Designing a nanobody against a PilZ domain-containing protein

The target is a PilZ domain-containing protein from Alphaproteobacteria, possibly a single domain of it.

Target sequence: MIWNYVREQKPRATNRRRYRRHTVAQMRAEIDQTKARIQDISEASVRVIGAPSWLVPGQGIAMRLIFPTPKKEIRIPIYGQVLRRSEIGLIVIYSRPLDHWSISFKTLIDAGHNLVSA

Starting nanobody (VHH): QVQLVESGGGLVQAGGSLRLSCAASGFTDPVWRMEWYRQAPGKEREGVATIFPNGHGTRYADSVKGRFTISRDNAKNTVYLQMNSLKPEDTAVYYCNVFTVSRDGVEVDYWGQGTQVTVSA

Residues are numbered sequentially along each chain, not by an antibody scheme. All structures and outcomes here come from computer prediction, and none is confirmed by experiment.

The starting design sits on an arginine-rich face built largely from strands. Its CDR3 runs alongside the target, with Glu107 and Asp109 making backbone hydrogen bonds to target Tyr19 and Arg17, and framework Trp111 continues the pairing at target Asn15. Nearby, Trp32 of CDR1 and Phe52 of CDR2 rest on the surface around target Gln81 and Ile93, while the binder's Glu35 and Tyr37 engage target Arg96. Each variant changes the nanobody and is compared with the parent sequence, meaning the best design up to that point.

1. Val101Ala shortens a CDR3 side chain that rests against target Leu83. The variant is predicted to bind worse, and the parent sequence stays. No reliable pose emerges, but alanine probably leaves the leucine without a close nonpolar partner.

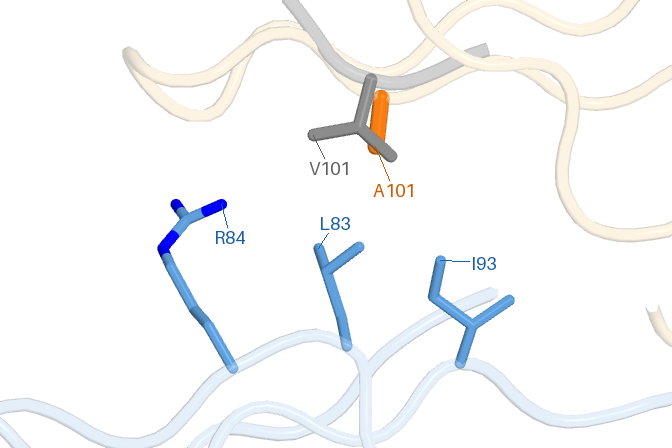
Val101Ala, with the old side chain in gray, the new one in orange, and target residues Leu83, Arg84 and Ile93 in blue. Here and below, any dashes link polar atoms that lie close in one sampled model; the text counts only contacts that most of the models share.

2. Asp109Met replaces a CDR3 residue that pairs with the backbone of target Arg17, hydrogen-bonds to and lies against target Tyr19, and forms a salt bridge with target Arg96. This change is expected to reduce affinity sharply and is dropped. The complex cannot be modelled with confidence. Methionine could still offer the backbone bond, so the missing carboxylate is the likelier cause.

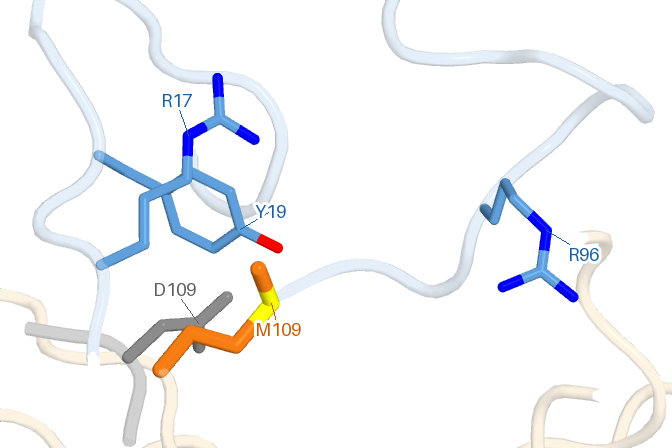
Asp109Met beside target Arg17, Tyr19 and Arg96.

3. Pro53Ser alters a CDR2 residue that only grazes target Gln81. Predicted binding is about the same, so proline stays. Serine brushes the same glutamine, while the binder's Tyr37, Glu44 and Thr50 lose packing against target Arg96, His100 and Ser95, respectively. Those contacts apparently count for little.

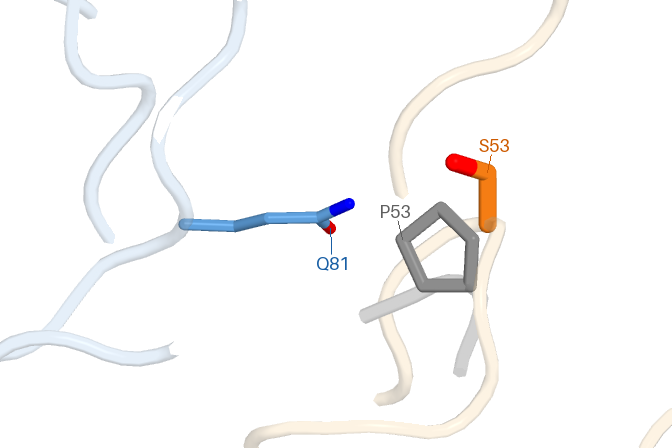
Pro53Ser next to target Gln81.

4. Phe99His puts a smaller, polar ring in place of a CDR3 phenylalanine that lies against target Tyr19, Ala44 and Ile93. The variant underperforms in silico and is set aside. Its placement on the target is uncertain, though a polar ring plausibly suits this largely nonpolar patch less well.

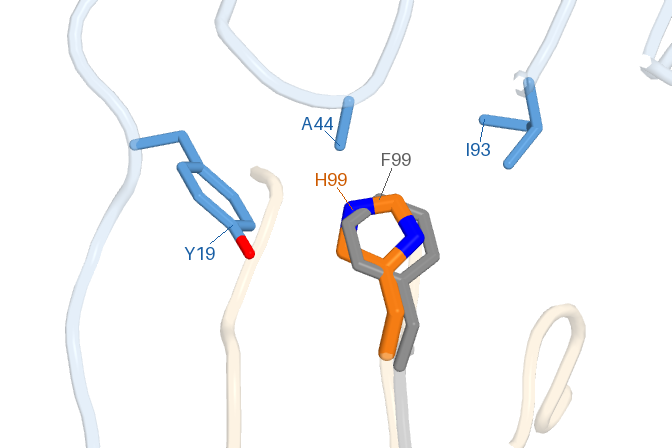
Phe99His among target Tyr19, Ala44 and Ile93.

5. Asn97Phe enlarges a residue at the base of CDR3 that makes only glancing contact with target Arg96. The result is expected to be a weaker binder and is not kept. With no dependable pose to inspect, one can only suggest that a bulky hydrophobic ring fits poorly in these charged surroundings.

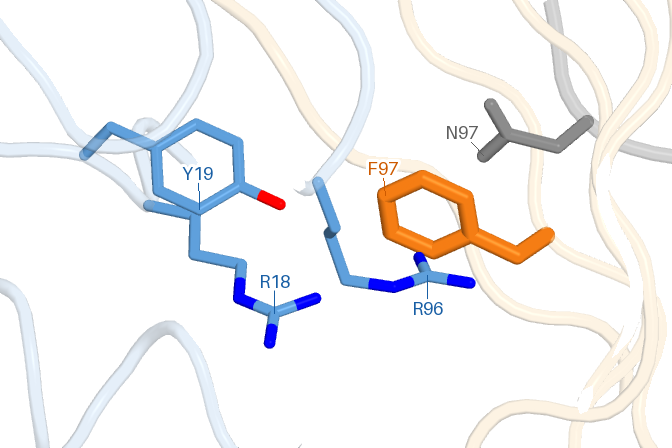
Asn97Phe with target Arg18, Tyr19 and Arg96.

6. Phe99Val returns to the ring that covers target Tyr19, Ala44 and Ile93, this time substituting a short, branched side chain. It is predicted to diminish binding greatly, and the parent sequence stands. The prediction settles on no clear arrangement. Valine is nonpolar but may be too short to reach the patch.

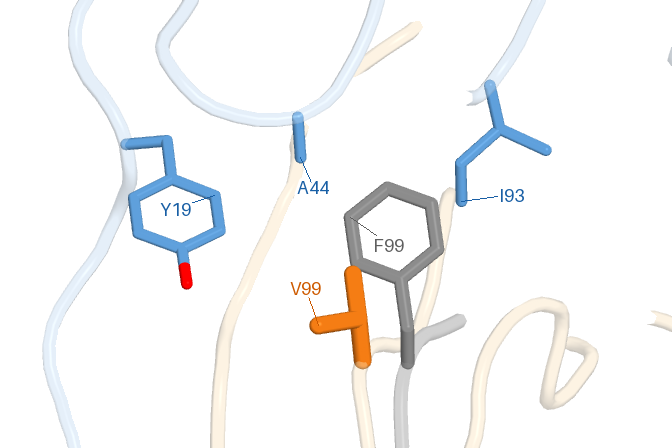
Valine in place of Phe99, near target Tyr19, Ala44 and Ile93.

7. Tyr110Trp enlarges the CDR3 ring that leans on target Arg16. Computed affinity hardly moves, and tyrosine is retained. Tryptophan lies against the same arginine, and the binder's Arg33 picks up contact with target Ser95. Either aromatic face seems adequate for covering the arginine side chain.

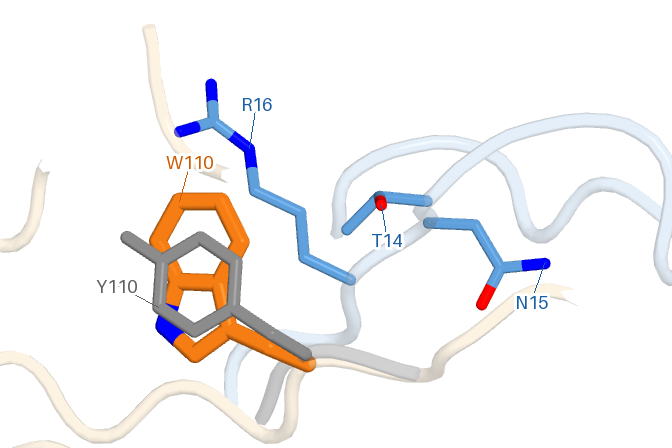
Tyr110Trp alongside target Thr14, Asn15 and Arg16.

8. Pro53Tyr places a large aromatic residue where proline skims target Gln81. The variant performs on a par with the parent sequence in silico and is not adopted. Tyrosine also makes only marginal contact. Elsewhere, the binder's Val101 gains packing on target Ile93, and its Glu107 loses the backbone bond to target Tyr19. Since serine is equally neutral, position 53 appears to be peripheral.

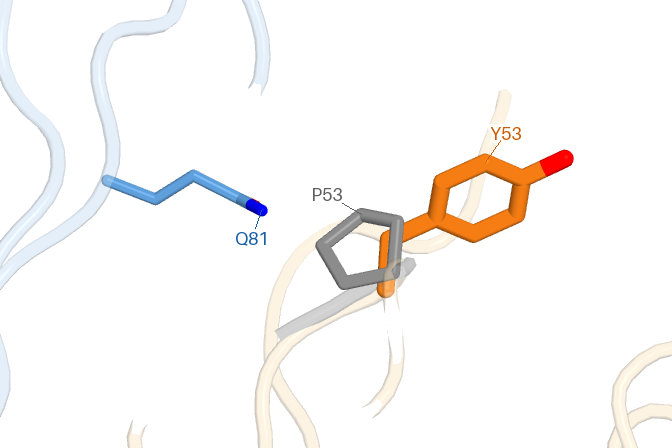
Pro53Tyr close to target Gln81.

9. Asn54Thr and Glu107Ile are made together. Asn54 in CDR2 has no consistent partner, whereas Glu107 in CDR3 lies against target Tyr19 and pairs with its backbone, forms a salt bridge with target Arg21, and hydrogen-bonds to target Ser42 and Ser45. The pair is predicted to bind far worse and is discarded. No trustworthy pose results. Losing the glutamate's polar network is the natural suspect, although neither change is tested alone.

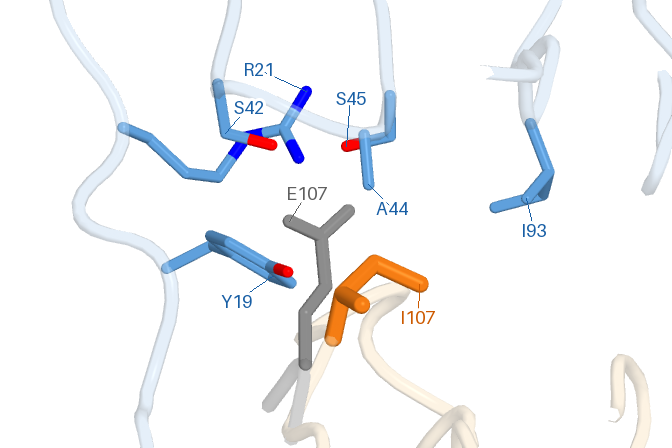
Glu107Ile amid target Tyr19, Arg21, Ser42, Ala44, Ser45 and Ile93.

10. Asn97Asp adds a negative charge, with almost no difference in shape, to the residue that just brushes target Arg96. This change is expected to enhance affinity, and the variant becomes the parent sequence. Aspartate has no steady partner of its own, but the binder's Trp111 now settles against target Arg16 and Arg17. Direct contacts at position 97 do not explain the gain, which may reflect longer-range attraction to the basic surface.

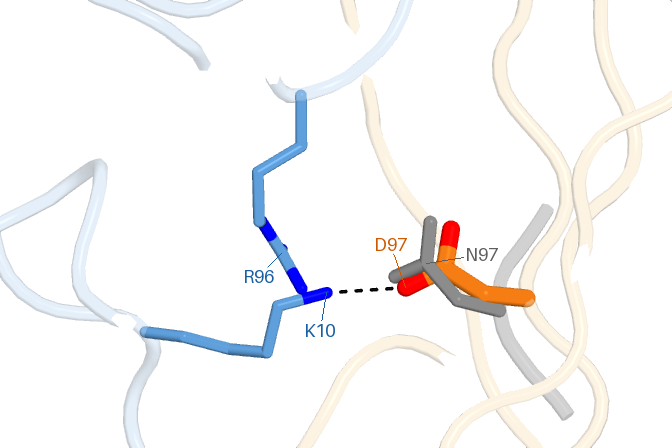
Asn97Asp in the vicinity of target Lys10 and Arg96.

11. Val108Glu introduces an acid at a CDR3 position that touches target Arg16. Predicted binding is essentially unchanged, so valine remains. The glutamate forms salt bridges with target Arg16 and Arg18 and also packs against the latter. Such ion pairs may only repay the cost of shedding water, a reminder that additional contacts need not improve a design.

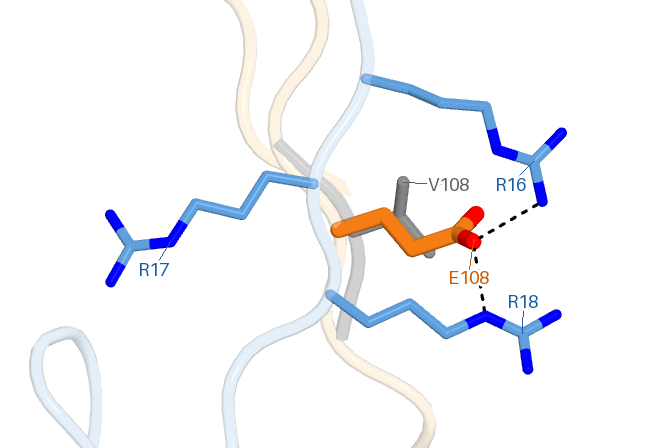
Val108Glu facing target Arg16, Arg17 and Arg18.

12. Gly47Glu in the framework is combined with Asp97Trp in CDR3. Neither old residue holds a steady contact with the target. This variant underperforms the parent sequence in silico, and both changes are dropped. Glu47 forms a salt bridge with target Arg96, Trp97 grazes target Tyr19, and the binder's Asp109 gains bonds to target Arg17. However, the binder's Trp111 loses its packing on target Arg16 and Arg17, and its Thr50 leaves target Ser95. Bulk at position 97 may be at fault, as with phenylalanine, but Gly47Glu could contribute.

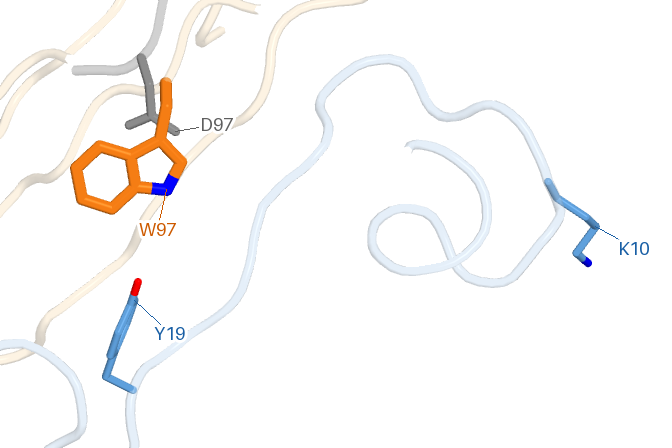
Asp97Trp with target Lys10 and Tyr19.

13. Phe99Trp expands the ring that sits on target Tyr19, Ala44 and Ile93. The variant is expected to be a weaker binder and goes no further. Tryptophan keeps those partners and reaches target Ser45, but the binder's Trp32 loses contact with target Ile93. The larger ring may crowd a surface that the two binder residues share.

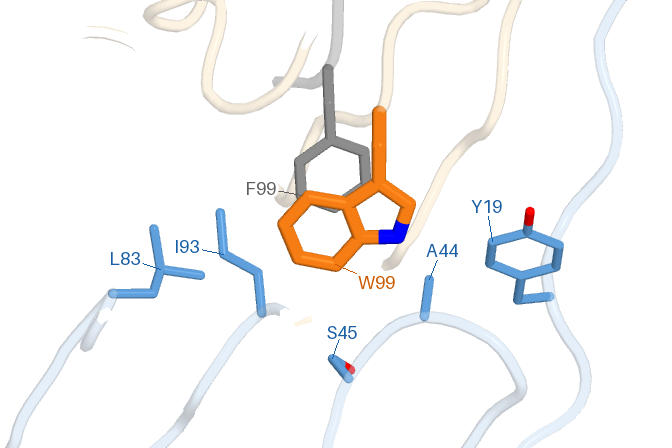
Phe99Trp surrounded by target Tyr19, Ala44, Ser45, Leu83 and Ile93.

14. Asp109Glu lengthens the acid by a methylene group. In the current parent sequence, the aspartate pairs with the backbone of target Arg17 and both hydrogen-bonds to and rests on target Tyr19. The change is predicted to boost binding and is carried forward. Glutamate preserves these interactions and adds salt bridges to target Arg17 and Arg96, while the backbone of binder Gly47 gains a hydrogen bond to target Asp99. Taken with the methionine result, this suggests that the position needs negative charge and benefits from longer reach.

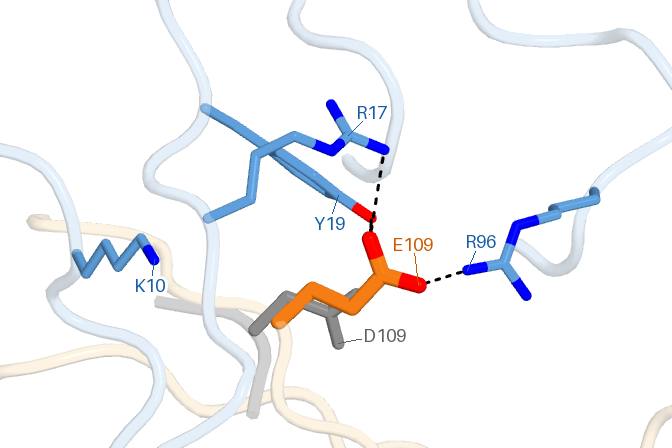
Asp109Glu among target Lys10, Arg17, Tyr19 and Arg96.

15. Phe52Tyr and Phe99Leu arrive together. Phe52 in CDR2 lies across target Gly80, Gln81, Ile93 and Tyr94, and Phe99 covers target Tyr19, Ala44 and Ile93. The variant is expected to be a much stronger binder and becomes the parent sequence. The nanobody shifts on the target, with Tyr52 resting on target Ser95 and hydrogen-bonding to the backbone of target Arg96, and Leu99 touching only target Tyr19. The binder's Trp32 leaves target Leu83 to pack on target Gln81 and Tyr94, and it replaces binder Arg33 in bonding to the Tyr94 backbone. Binder Glu44 also parts from target His100. The new hydroxyl and the slimmer leucine may jointly permit a better seating, but their contributions cannot be separated.

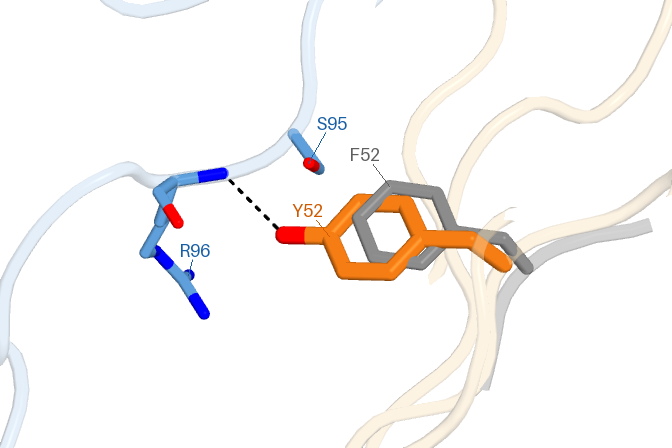
Phe52Tyr near target Ser95 and Arg96, with the old binder laid onto the new pose.

16. Leu99Tyr puts an aromatic ring where leucine contacts target Tyr19. The variant is predicted to bind much worse, so leucine stays. Tyrosine keeps that contact and adds target Ala44, which does not account for the drop. Its bulk or its polar hydroxyl may be poorly accommodated, in keeping with the tryptophan and histidine results.

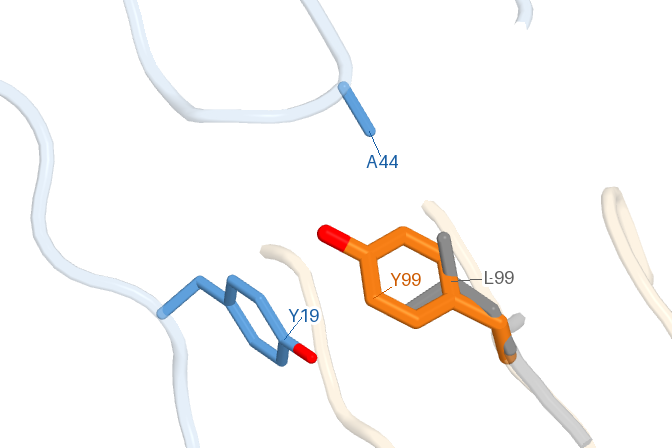
Leu99Tyr against target Tyr19 and Ala44.

17. Tyr52Leu is paired with Leu99Gly. Tyr52 rests on target Ser95 and bonds to the backbone of target Arg96, while Leu99 leans on target Tyr19. Together the changes are expected to reduce affinity greatly, and neither is kept. The nanobody moves again. Leu52 lies on target Tyr79, Gly80, Tyr94 and Ser95 without the hydrogen bond, and Gly99 has no lasting contact. The binder's Pro53 gains packing on target Gln81 and Ile93, as does its Glu35 on target Arg96, but its Trp32 loses hold of target Gln81 and Tyr94. Either change, or both, could have undone the previous seating.

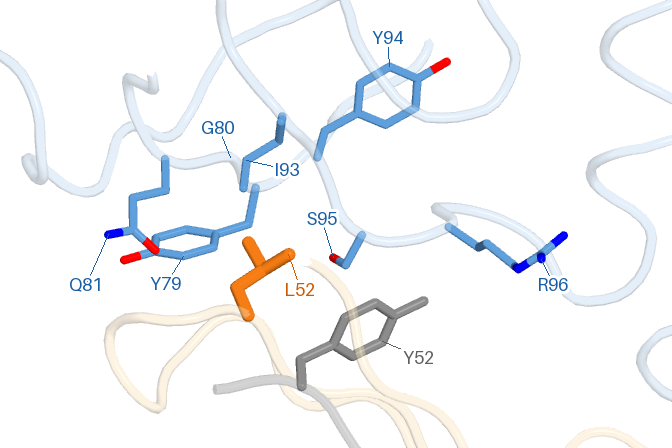
Tyr52Leu with target Tyr79, Gly80, Gln81, Ile93, Tyr94, Ser95 and Arg96.

The best design overall is variant 15, which carries Phe52Tyr, Asn97Asp, Phe99Leu and Asp109Glu. It is predicted to bind far better than the starting design, and its interface is modelled with confidence.

Final nanobody: QVQLVESGGGLVQAGGSLRLSCAASGFTDPVWRMEWYRQAPGKEREGVATIYPNGHGTRYADSVKGRFTISRDNAKNTVYLQMNSLKPEDTAVYYCDVLTVSRDGVEVEYWGQGTQVTVSA

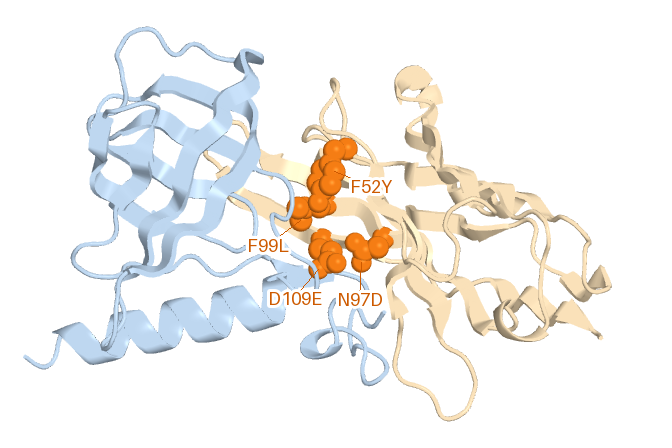
The whole final complex, with the target in pale blue, the binder in pale orange, and side chains that differ from the start as orange spheres.

The predictions favor a binder that pairs its backbone with target Asn15, Arg17 and Tyr19 and presents well-placed acids to the surrounding arginines. In the final model, the binder's Glu107 meets target Arg21, Ser42 and Ser45, its Glu109 bridges target Arg7 and Arg17, and its Asp97 also reaches target Arg7. Charge is not rewarded everywhere, since glutamate at binder position 108 brings no predicted gain.

For packing, the predictions favor a nonpolar side chain of moderate size at binder position 99, against target Tyr19. The preferred combination is leucine there with tyrosine at position 52, which can hydrogen-bond to the backbone of target Arg96. Valine does better than alanine at binder position 101, over target Leu83 and Ile93. The binder's Trp32 and Trp111 also make extensive modelled contacts, though neither is varied. Binder position 53 tolerates serine or tyrosine, and position 110 accepts tryptophan.

The predictions argue against replacing the acids at binder positions 107 and 109 with hydrophobic residues and against bulky rings at position 97, although the evidence for 107 comes only from a paired change. At position 99, they disfavor side chains that are very short, polar or larger than phenylalanine.